Student: How does a binder hold a surface that mixes greasy patches with charged side chains? That is the problem on LPS-assembly lipoprotein LptE from Saccharospirillum, and I have a helical minibinder to start from.

Target: MRINARIQQAVLVVLFAAALSGCGYQLKGQFRFAEGLSPLVWQANGHQDELYLITRNTFAVYGLELSERPADTLLAIHRVDDTRVELSEAEVLTLEVEWSLINAQGVAVIEHRRTRSETRLSLSPEIDEDEARLERQTFLRQRIALRLLDQLEAISSEALNRAPESP

Starting binder: HHHHDDDDDDIDDLLMMLQQIQQPLDRMIVSVLQELEAAEEAKEEGGGDDDGDDIDEIIEMLEELLFRLQHAQRFVQELISEAKAAQ

Here is the predicted structure of the unmutated complex.
């Protein structure tokens, strides 16, 4: 199989989409993070490879480095709950993530916060339900990653550098 | 005869091109997600009147765009994996 031919076609499709984004969907370069927040180390209970990759890619758009390599600031993912409620012509899909942010001093700047996203999948006869559900599950993770990013922006330099309260 | 480096050079060029595409693609996905969140917020503030039907069409269009971008991102990631495996 010739990889170059498939890749030339993929490059053209993606370049078309990139041109459309440049015309009307350019990112707002408005997130500013406290100095020292990057890099973050990702630590999750359980197997969360998809959530990790989506979150890392989303954070990278705004210059926030996330990896599994050791770093001073810890993004701890304690629990990820996927739920699905079936209705007669729709499904409600919910993703809830419980997480903490631990600074370099070992202080939980954010402790066991729950961040949630929810979406409705409207079913129609022309849609493959399994594929549409996977797309919505990916969407939920993308939305969680964006909401984590918003909450990380709210953290002040004072909070990020807070020392343990002890005499 | 193929024991020289021509195939590896082609794969290296391909990997570089694919990796250069990933960042703009990620940016487009995040931008569409932000527009979707804004449209959904506007729908809730509008109270679901007749303008809600127009907002629903916009949301559906943005979701379809997101779907296409997700497939393109997956396709690029698969090509990168295949290229790395060929090295």

Tutor: It has to cover nonpolar groups without burying charges unpaired. All the structures and outcomes here are a prediction model's judgment of the interface, and none is measured. Each step alters the binder and is compared with the current lead, the best design so far.

Student: What does p.Pro24Arg in the first helix do?

Tutor: It is predicted to be harmful. Binder Pro24 has no steady target contact, yet with arginine the complex cannot be placed reliably. Lost contacts don't explain this, and proline stays.

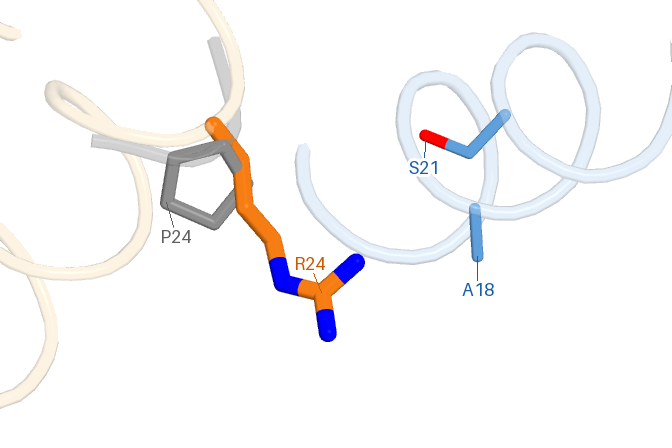
The replacement p.Pro24Arg near target Ala18 and Ser21, with the old side chain gray, the new one orange and target residues blue. Throughout, dashed lines are the polar contacts of just the one model drawn; some don't hold up in repeat predictions, and the text doesn't count them.

Student: And p.Leu62Tyr in the second helix?

Tutor: Computed binding goes up, making this the current lead. Neither side chain touches the target consistently, and binder Leu14 even loses target Ile7, so the contacts leave the gain unexplained.

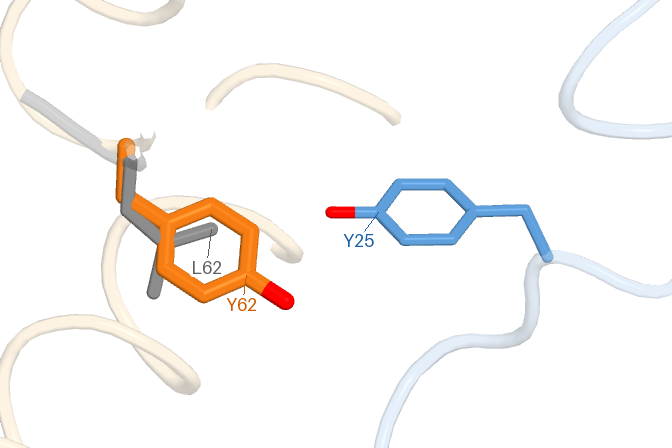
The replacement p.Leu62Tyr beside target Tyr25.

Student: What about p.Leu14Met in the first helix?

Tutor: Computed binding goes down, so leucine remains. It has no stable contact in the current lead, but the more flexible methionine leaves the docking uncertain. The cause is unclear.

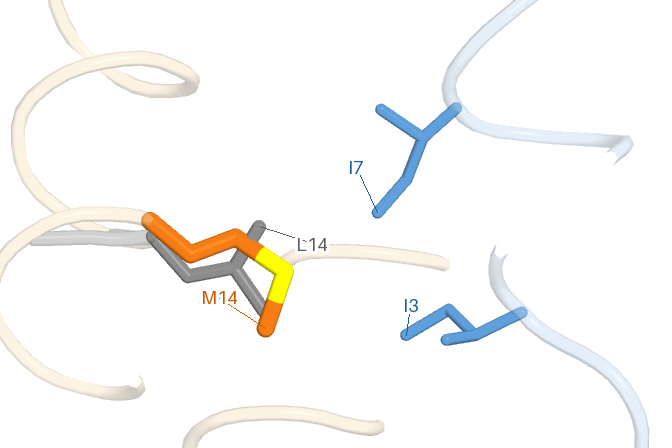
The p.Leu14Met variant laid onto the earlier pose, with target Ile3 and Ile7.

Student: How does p.Phe75Glu in the second helix fare?

Tutor: It is predicted to be very harmful. The ring rests against target Arg6, Gln9 and Ala10, while glutamate yields no trustworthy complex. Even with an arginine nearby, a charge probably cannot replace that broad nonpolar face.

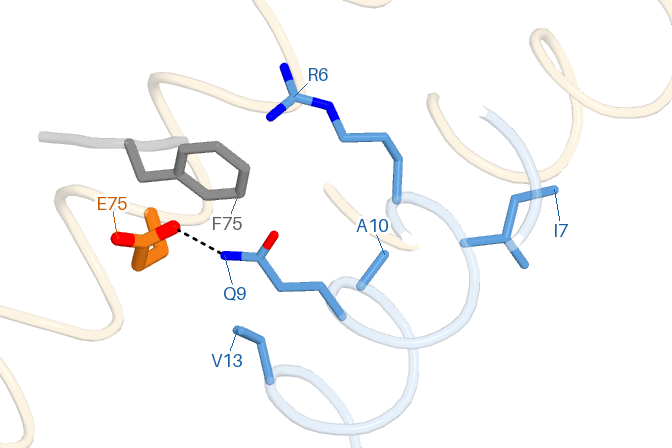
The replacement p.Phe75Glu among target Arg6, Ile7, Gln9, Ala10 and Val13.

Student: What comes of p.Leu33Ile in the first helix?

Tutor: Computed binding goes down sharply. Leucine fits against target Phe139 and Gln142, and its isomer gives no dependable pose. Isoleucine branches closer to the backbone, which suggests that shape matters here as well as greasiness.

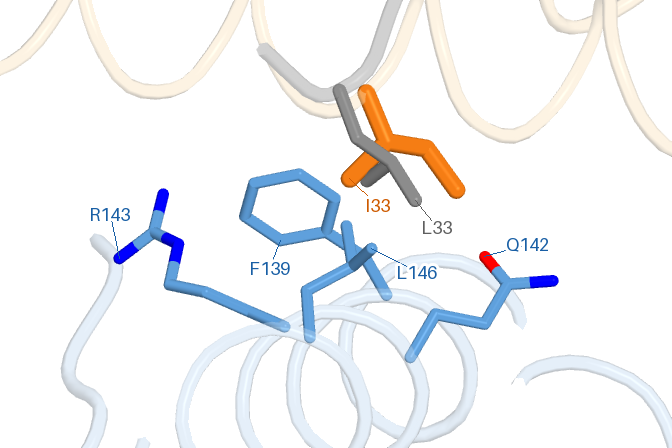
The replacement p.Leu33Ile near target Phe139, Gln142, Arg143 and Leu146.

Student: And p.His71Arg in the second helix?

Tutor: It is predicted to be helpful and joins the current lead. Histidine has no steady partner by this point, whereas arginine forms a salt bridge with target Glu135, plausibly thanks to its reach and positive charge. Binder Leu14 regains target Ile7, although binder Ala72 and Phe75 lose target Val13 and Arg6, respectively.

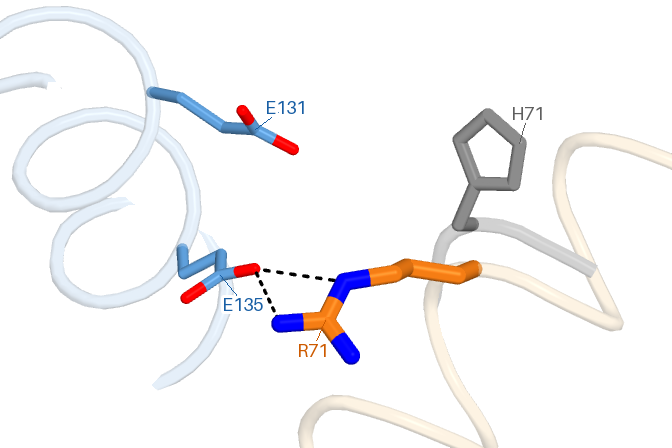
The replacement p.His71Arg with target Glu131 and Glu135.

Student: What happens with p.Ile55Ala in the second helix?

Tutor: It is predicted to be harmless, with no real gain. Both side chains lie away from the target, which probably explains the indifference. Isoleucine is kept.

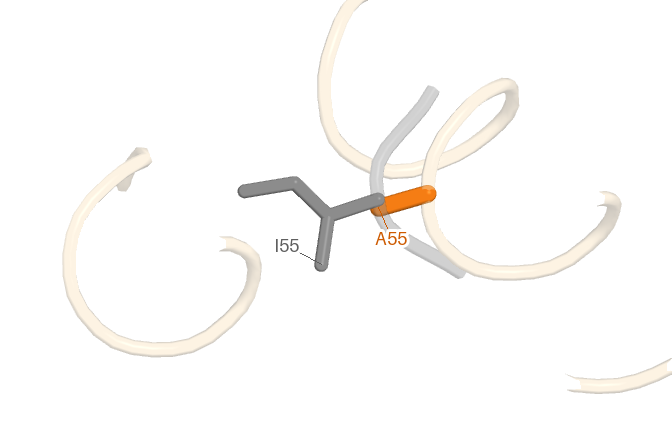
The replacement p.Ile55Ala, with no target residue close enough to draw.

Student: What about p.Tyr62Pro, also in that helix?

Tutor: Computed binding goes down steeply. Proline touches target Tyr25, which tyrosine does not do steadily, and binder Arg74 picks up target Leu134. But proline lacks the backbone hydrogen that a helix needs for hydrogen bonding, so distortion may outweigh those contacts. Tyrosine stays.

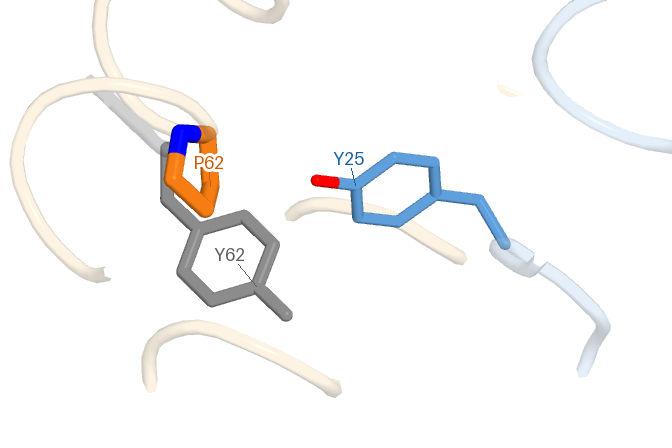
The replacement p.Tyr62Pro beside target Tyr25.

Student: How about p.Glu37Trp in the first helix?

Tutor: That is predicted to be severely harmful. Glutamate forms salt bridges with target Arg143 and Arg147, and with tryptophan no convincing complex emerges. Lost charge or added bulk could be responsible.

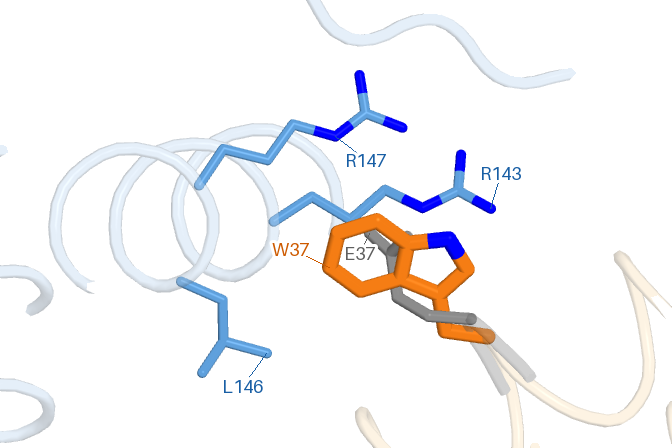
The replacement p.Glu37Trp near target Arg143, Leu146 and Arg147.

Student: And p.Asp26His in the same helix?

Tutor: Computed binding goes down a long way. Aspartate only grazes target Asn57 and Val61, yet histidine leaves the binder's placement in doubt. The ring may fit poorly, but such light contacts hardly explain so large a loss.

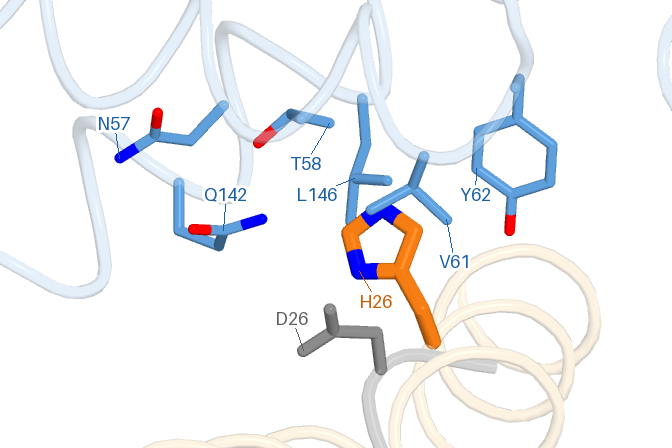
The replacement p.Asp26His with target Asn57, Thr58, Val61, Tyr62, Gln142 and Leu146.

Student: What if p.Val30Thr, p.Glu35Lys, p.Arg71Tyr and p.Leu79Phe come together?

Tutor: The set is predicted to be very harmful and has no reliable pose. In the current lead, binder Val30 nestles among target Leu27, Thr58, Val61 and Tyr62, and binder Leu79 meets target Arg6 and Ala10. Binder Glu35 and Arg71 pair with target Lys28 and Glu135. The step puts a hydroxyl in a largely nonpolar patch, removes both charge pairs and adds bulk, so no single replacement can be blamed.

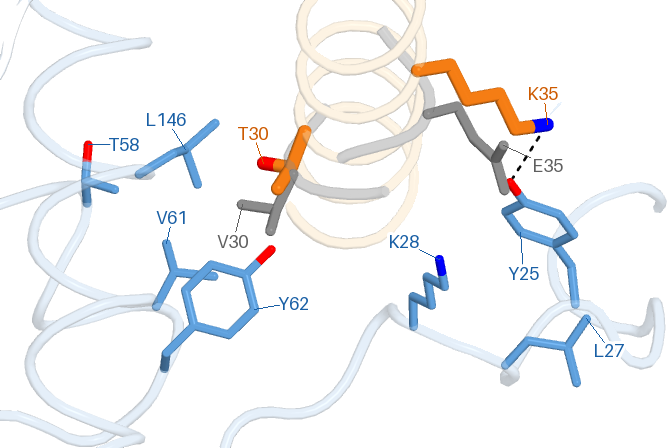
The replacements p.Val30Thr and p.Glu35Lys near target Tyr25, Leu27, Lys28, Thr58, Val61 and Tyr62.

Student: What does p.Phe75Ile do?

Tutor: Computed binding goes down. Isoleucine fails to keep the ring's contacts with target Gln9 and Ala10, and binder Glu82 loses its salt bridge to target Arg6. The penalty is milder than with glutamate, suggesting that nonpolar character helps but the ring's reach matters too.

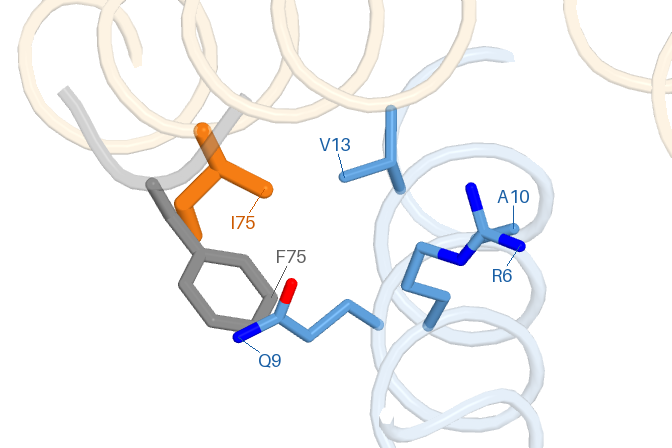
The replacement p.Phe75Ile with target Arg6, Gln9, Ala10 and Val13.

Student: And p.Gln34Ala, p.Leu66Phe, p.Val76Ile and p.Leu79Glu together?

Tutor: The combination is predicted to be harmless, though no better, so it is not adopted. Alanine gives up glutamine's hydrogen bonds to target Tyr62 and the Lys28 backbone, and only brushes Leu146. Binder Gln70 also loses its bond to target Gln142.

In exchange, binder Phe66 adds target Gln142 to its Phe139 contact, and binder Ile76 reaches target Ala10. Binder Glu79 trades leucine's packing on target Arg6 and Ala10 for an Arg6 salt bridge and contact with Ile7. Gains and losses may cancel.

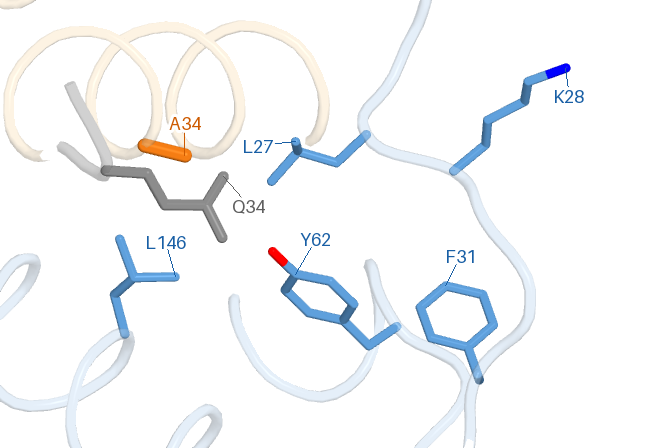
The replacement p.Gln34Ala with target Leu27, Lys28, Phe31, Tyr62 and Leu146.

Student: How does p.Glu37Ser fare?

Tutor: Computed binding goes down heavily. The salt bridges to target Arg143 and Arg147 give way to an uncertain pose. Since small serine fails like bulky tryptophan, the missing negative charge is the likelier cause.

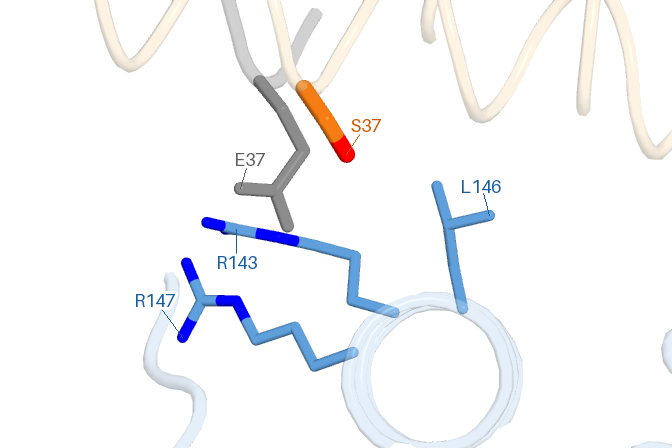
The replacement p.Glu37Ser near target Arg143, Leu146 and Arg147.

Student: What about p.Leu65Val in the second helix?

Tutor: Computed binding is essentially unchanged, and the current lead stands. Leucine leans on target Tyr25 and the shorter valine does not, so that contact seems dispensable.

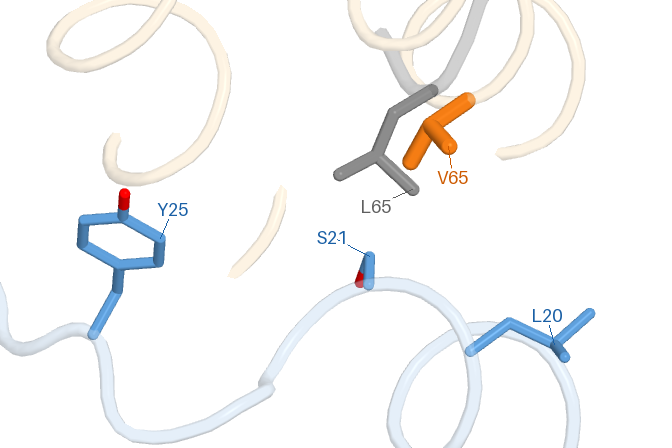
The replacement p.Leu65Val with target Leu20, Ser21 and Tyr25.

Student: And p.Glu35Ile in the first helix?

Tutor: It is predicted to be harmless, but is not carried forward. A salt bridge with target Lys28 gives way to packing against Leu27, while binder Val30 loses target Leu27 and binder Glu82 loses its bridge to target Arg6. Evidently some charge pairs matter less than others.

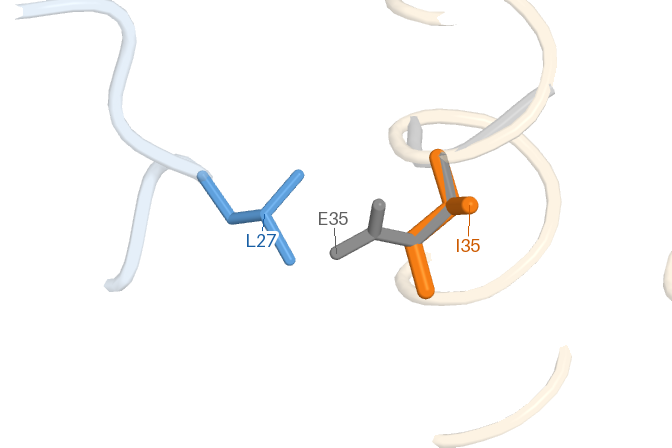
The replacement p.Glu35Ile by target Leu27, with the old binder laid onto the new pose.

Student: What comes of p.Leu65Arg?

Tutor: Computed binding goes up, and this becomes the current lead. Arginine only skims target Tyr25, where leucine packs. Binder Ser31 gains that tyrosine and binder Asp26 settles against target Asn57, though binder Val30 loses target Tyr62. As valine brings no gain, merely loosening the Tyr25 contact seems insufficient; arginine may help the binder seat differently.

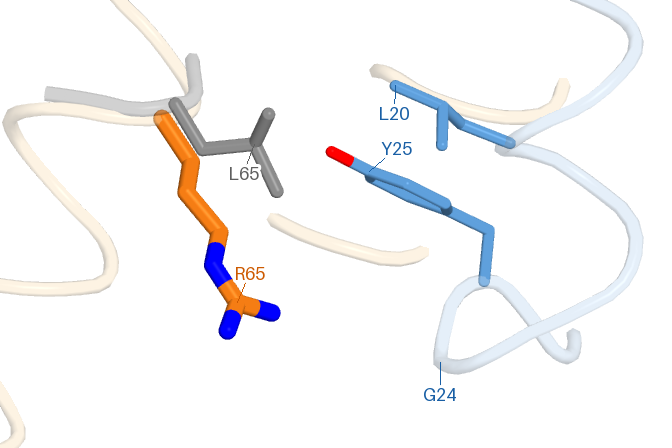
The replacement p.Leu65Arg with target Leu20, Gly24 and Tyr25.

Student: And p.Met17Ala, p.Gln70Asn, p.Ala72Leu and p.Val76Ala together?

Tutor: They are predicted to be helpful, and all are kept. Binder Leu72 lies against target Val13 and Phe16, where alanine has no steady contact. Binder Asn70 retains the hydrogen bond to target Gln142 but drops glutamine's contacts with Thr138 and the Glu135 backbone. The new alanines at 17 and 76 lightly touch target Val14 and Val13, respectively, which their predecessors do not hold.

Elsewhere, binder Ile11, Leu36 and Leu79 gain target Ile3, Phe139 and Gln9, in that order. Smaller side chains may let the helices settle closer while leucine covers a greasy patch, but the credit belongs to the group.

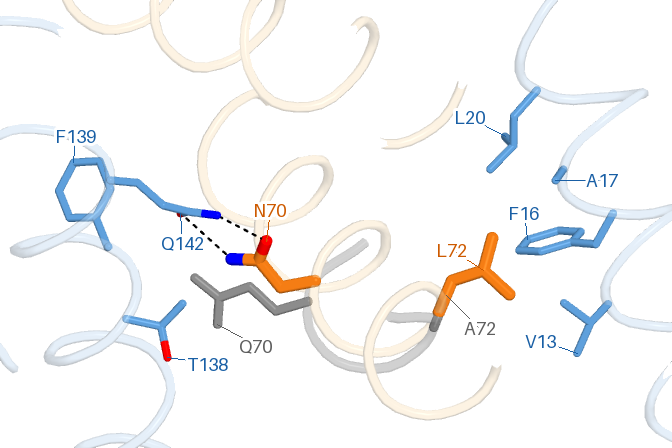
The replacements p.Gln70Asn and p.Ala72Leu with target Val13, Phe16, Ala17, Leu20, Thr138, Phe139 and Gln142.

Student: Which design comes out best overall?

Tutor: That one, carrying p.Met17Ala, p.Leu62Tyr, p.Leu65Arg, p.Gln70Asn, p.His71Arg, p.Ala72Leu and p.Val76Ala. Its predicted binding is far better than the starting design's, and its interface is modelled with confidence.

Final binder: HHHHDDDDDDIDDLLMALQQIQQPLDRMIVSVLQELEAAEEAKEEGGGDDDGDDIDEIIEMYEERLFRLNRLQRFAQELISEAKAAQ

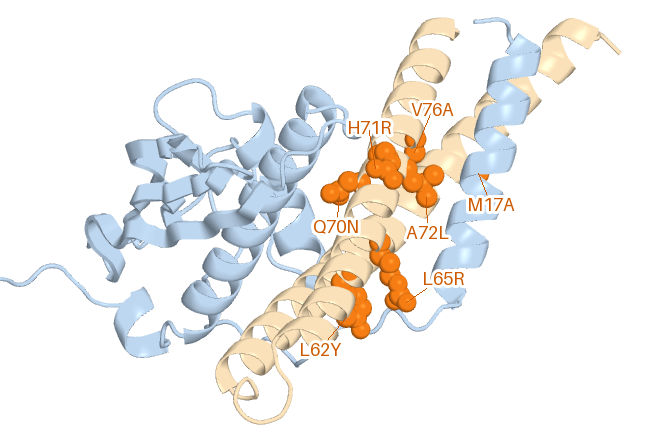
The final complex, with the target pale blue, the binder pale orange and side chains that differ from the start as orange spheres.

Student: So what does this target want from a binder?

Tutor: The predictions favor well-fitted nonpolar side chains with specific charge pairs alongside. On the binder, that means leucine at 33 against target Phe139 and Gln142, and phenylalanine at 75 against the target's first helix. It also means glutamate at 37 facing target Arg147, and arginine at 71 facing target Glu135. Binder Val30, Asn70 and Leu72 contribute contacts too, though their individual worth is not isolated.

They also favor Leu14, Pro24, Asp26, Tyr62 and Arg65 in the binder, for less clear reasons, while positions 35 and 55 tolerate the replacements tried. They argue against removing the charge at 37, branching near the backbone at 33, swapping the ring at 75 for an acid or a smaller hydrophobe, and putting proline in the helix at 62.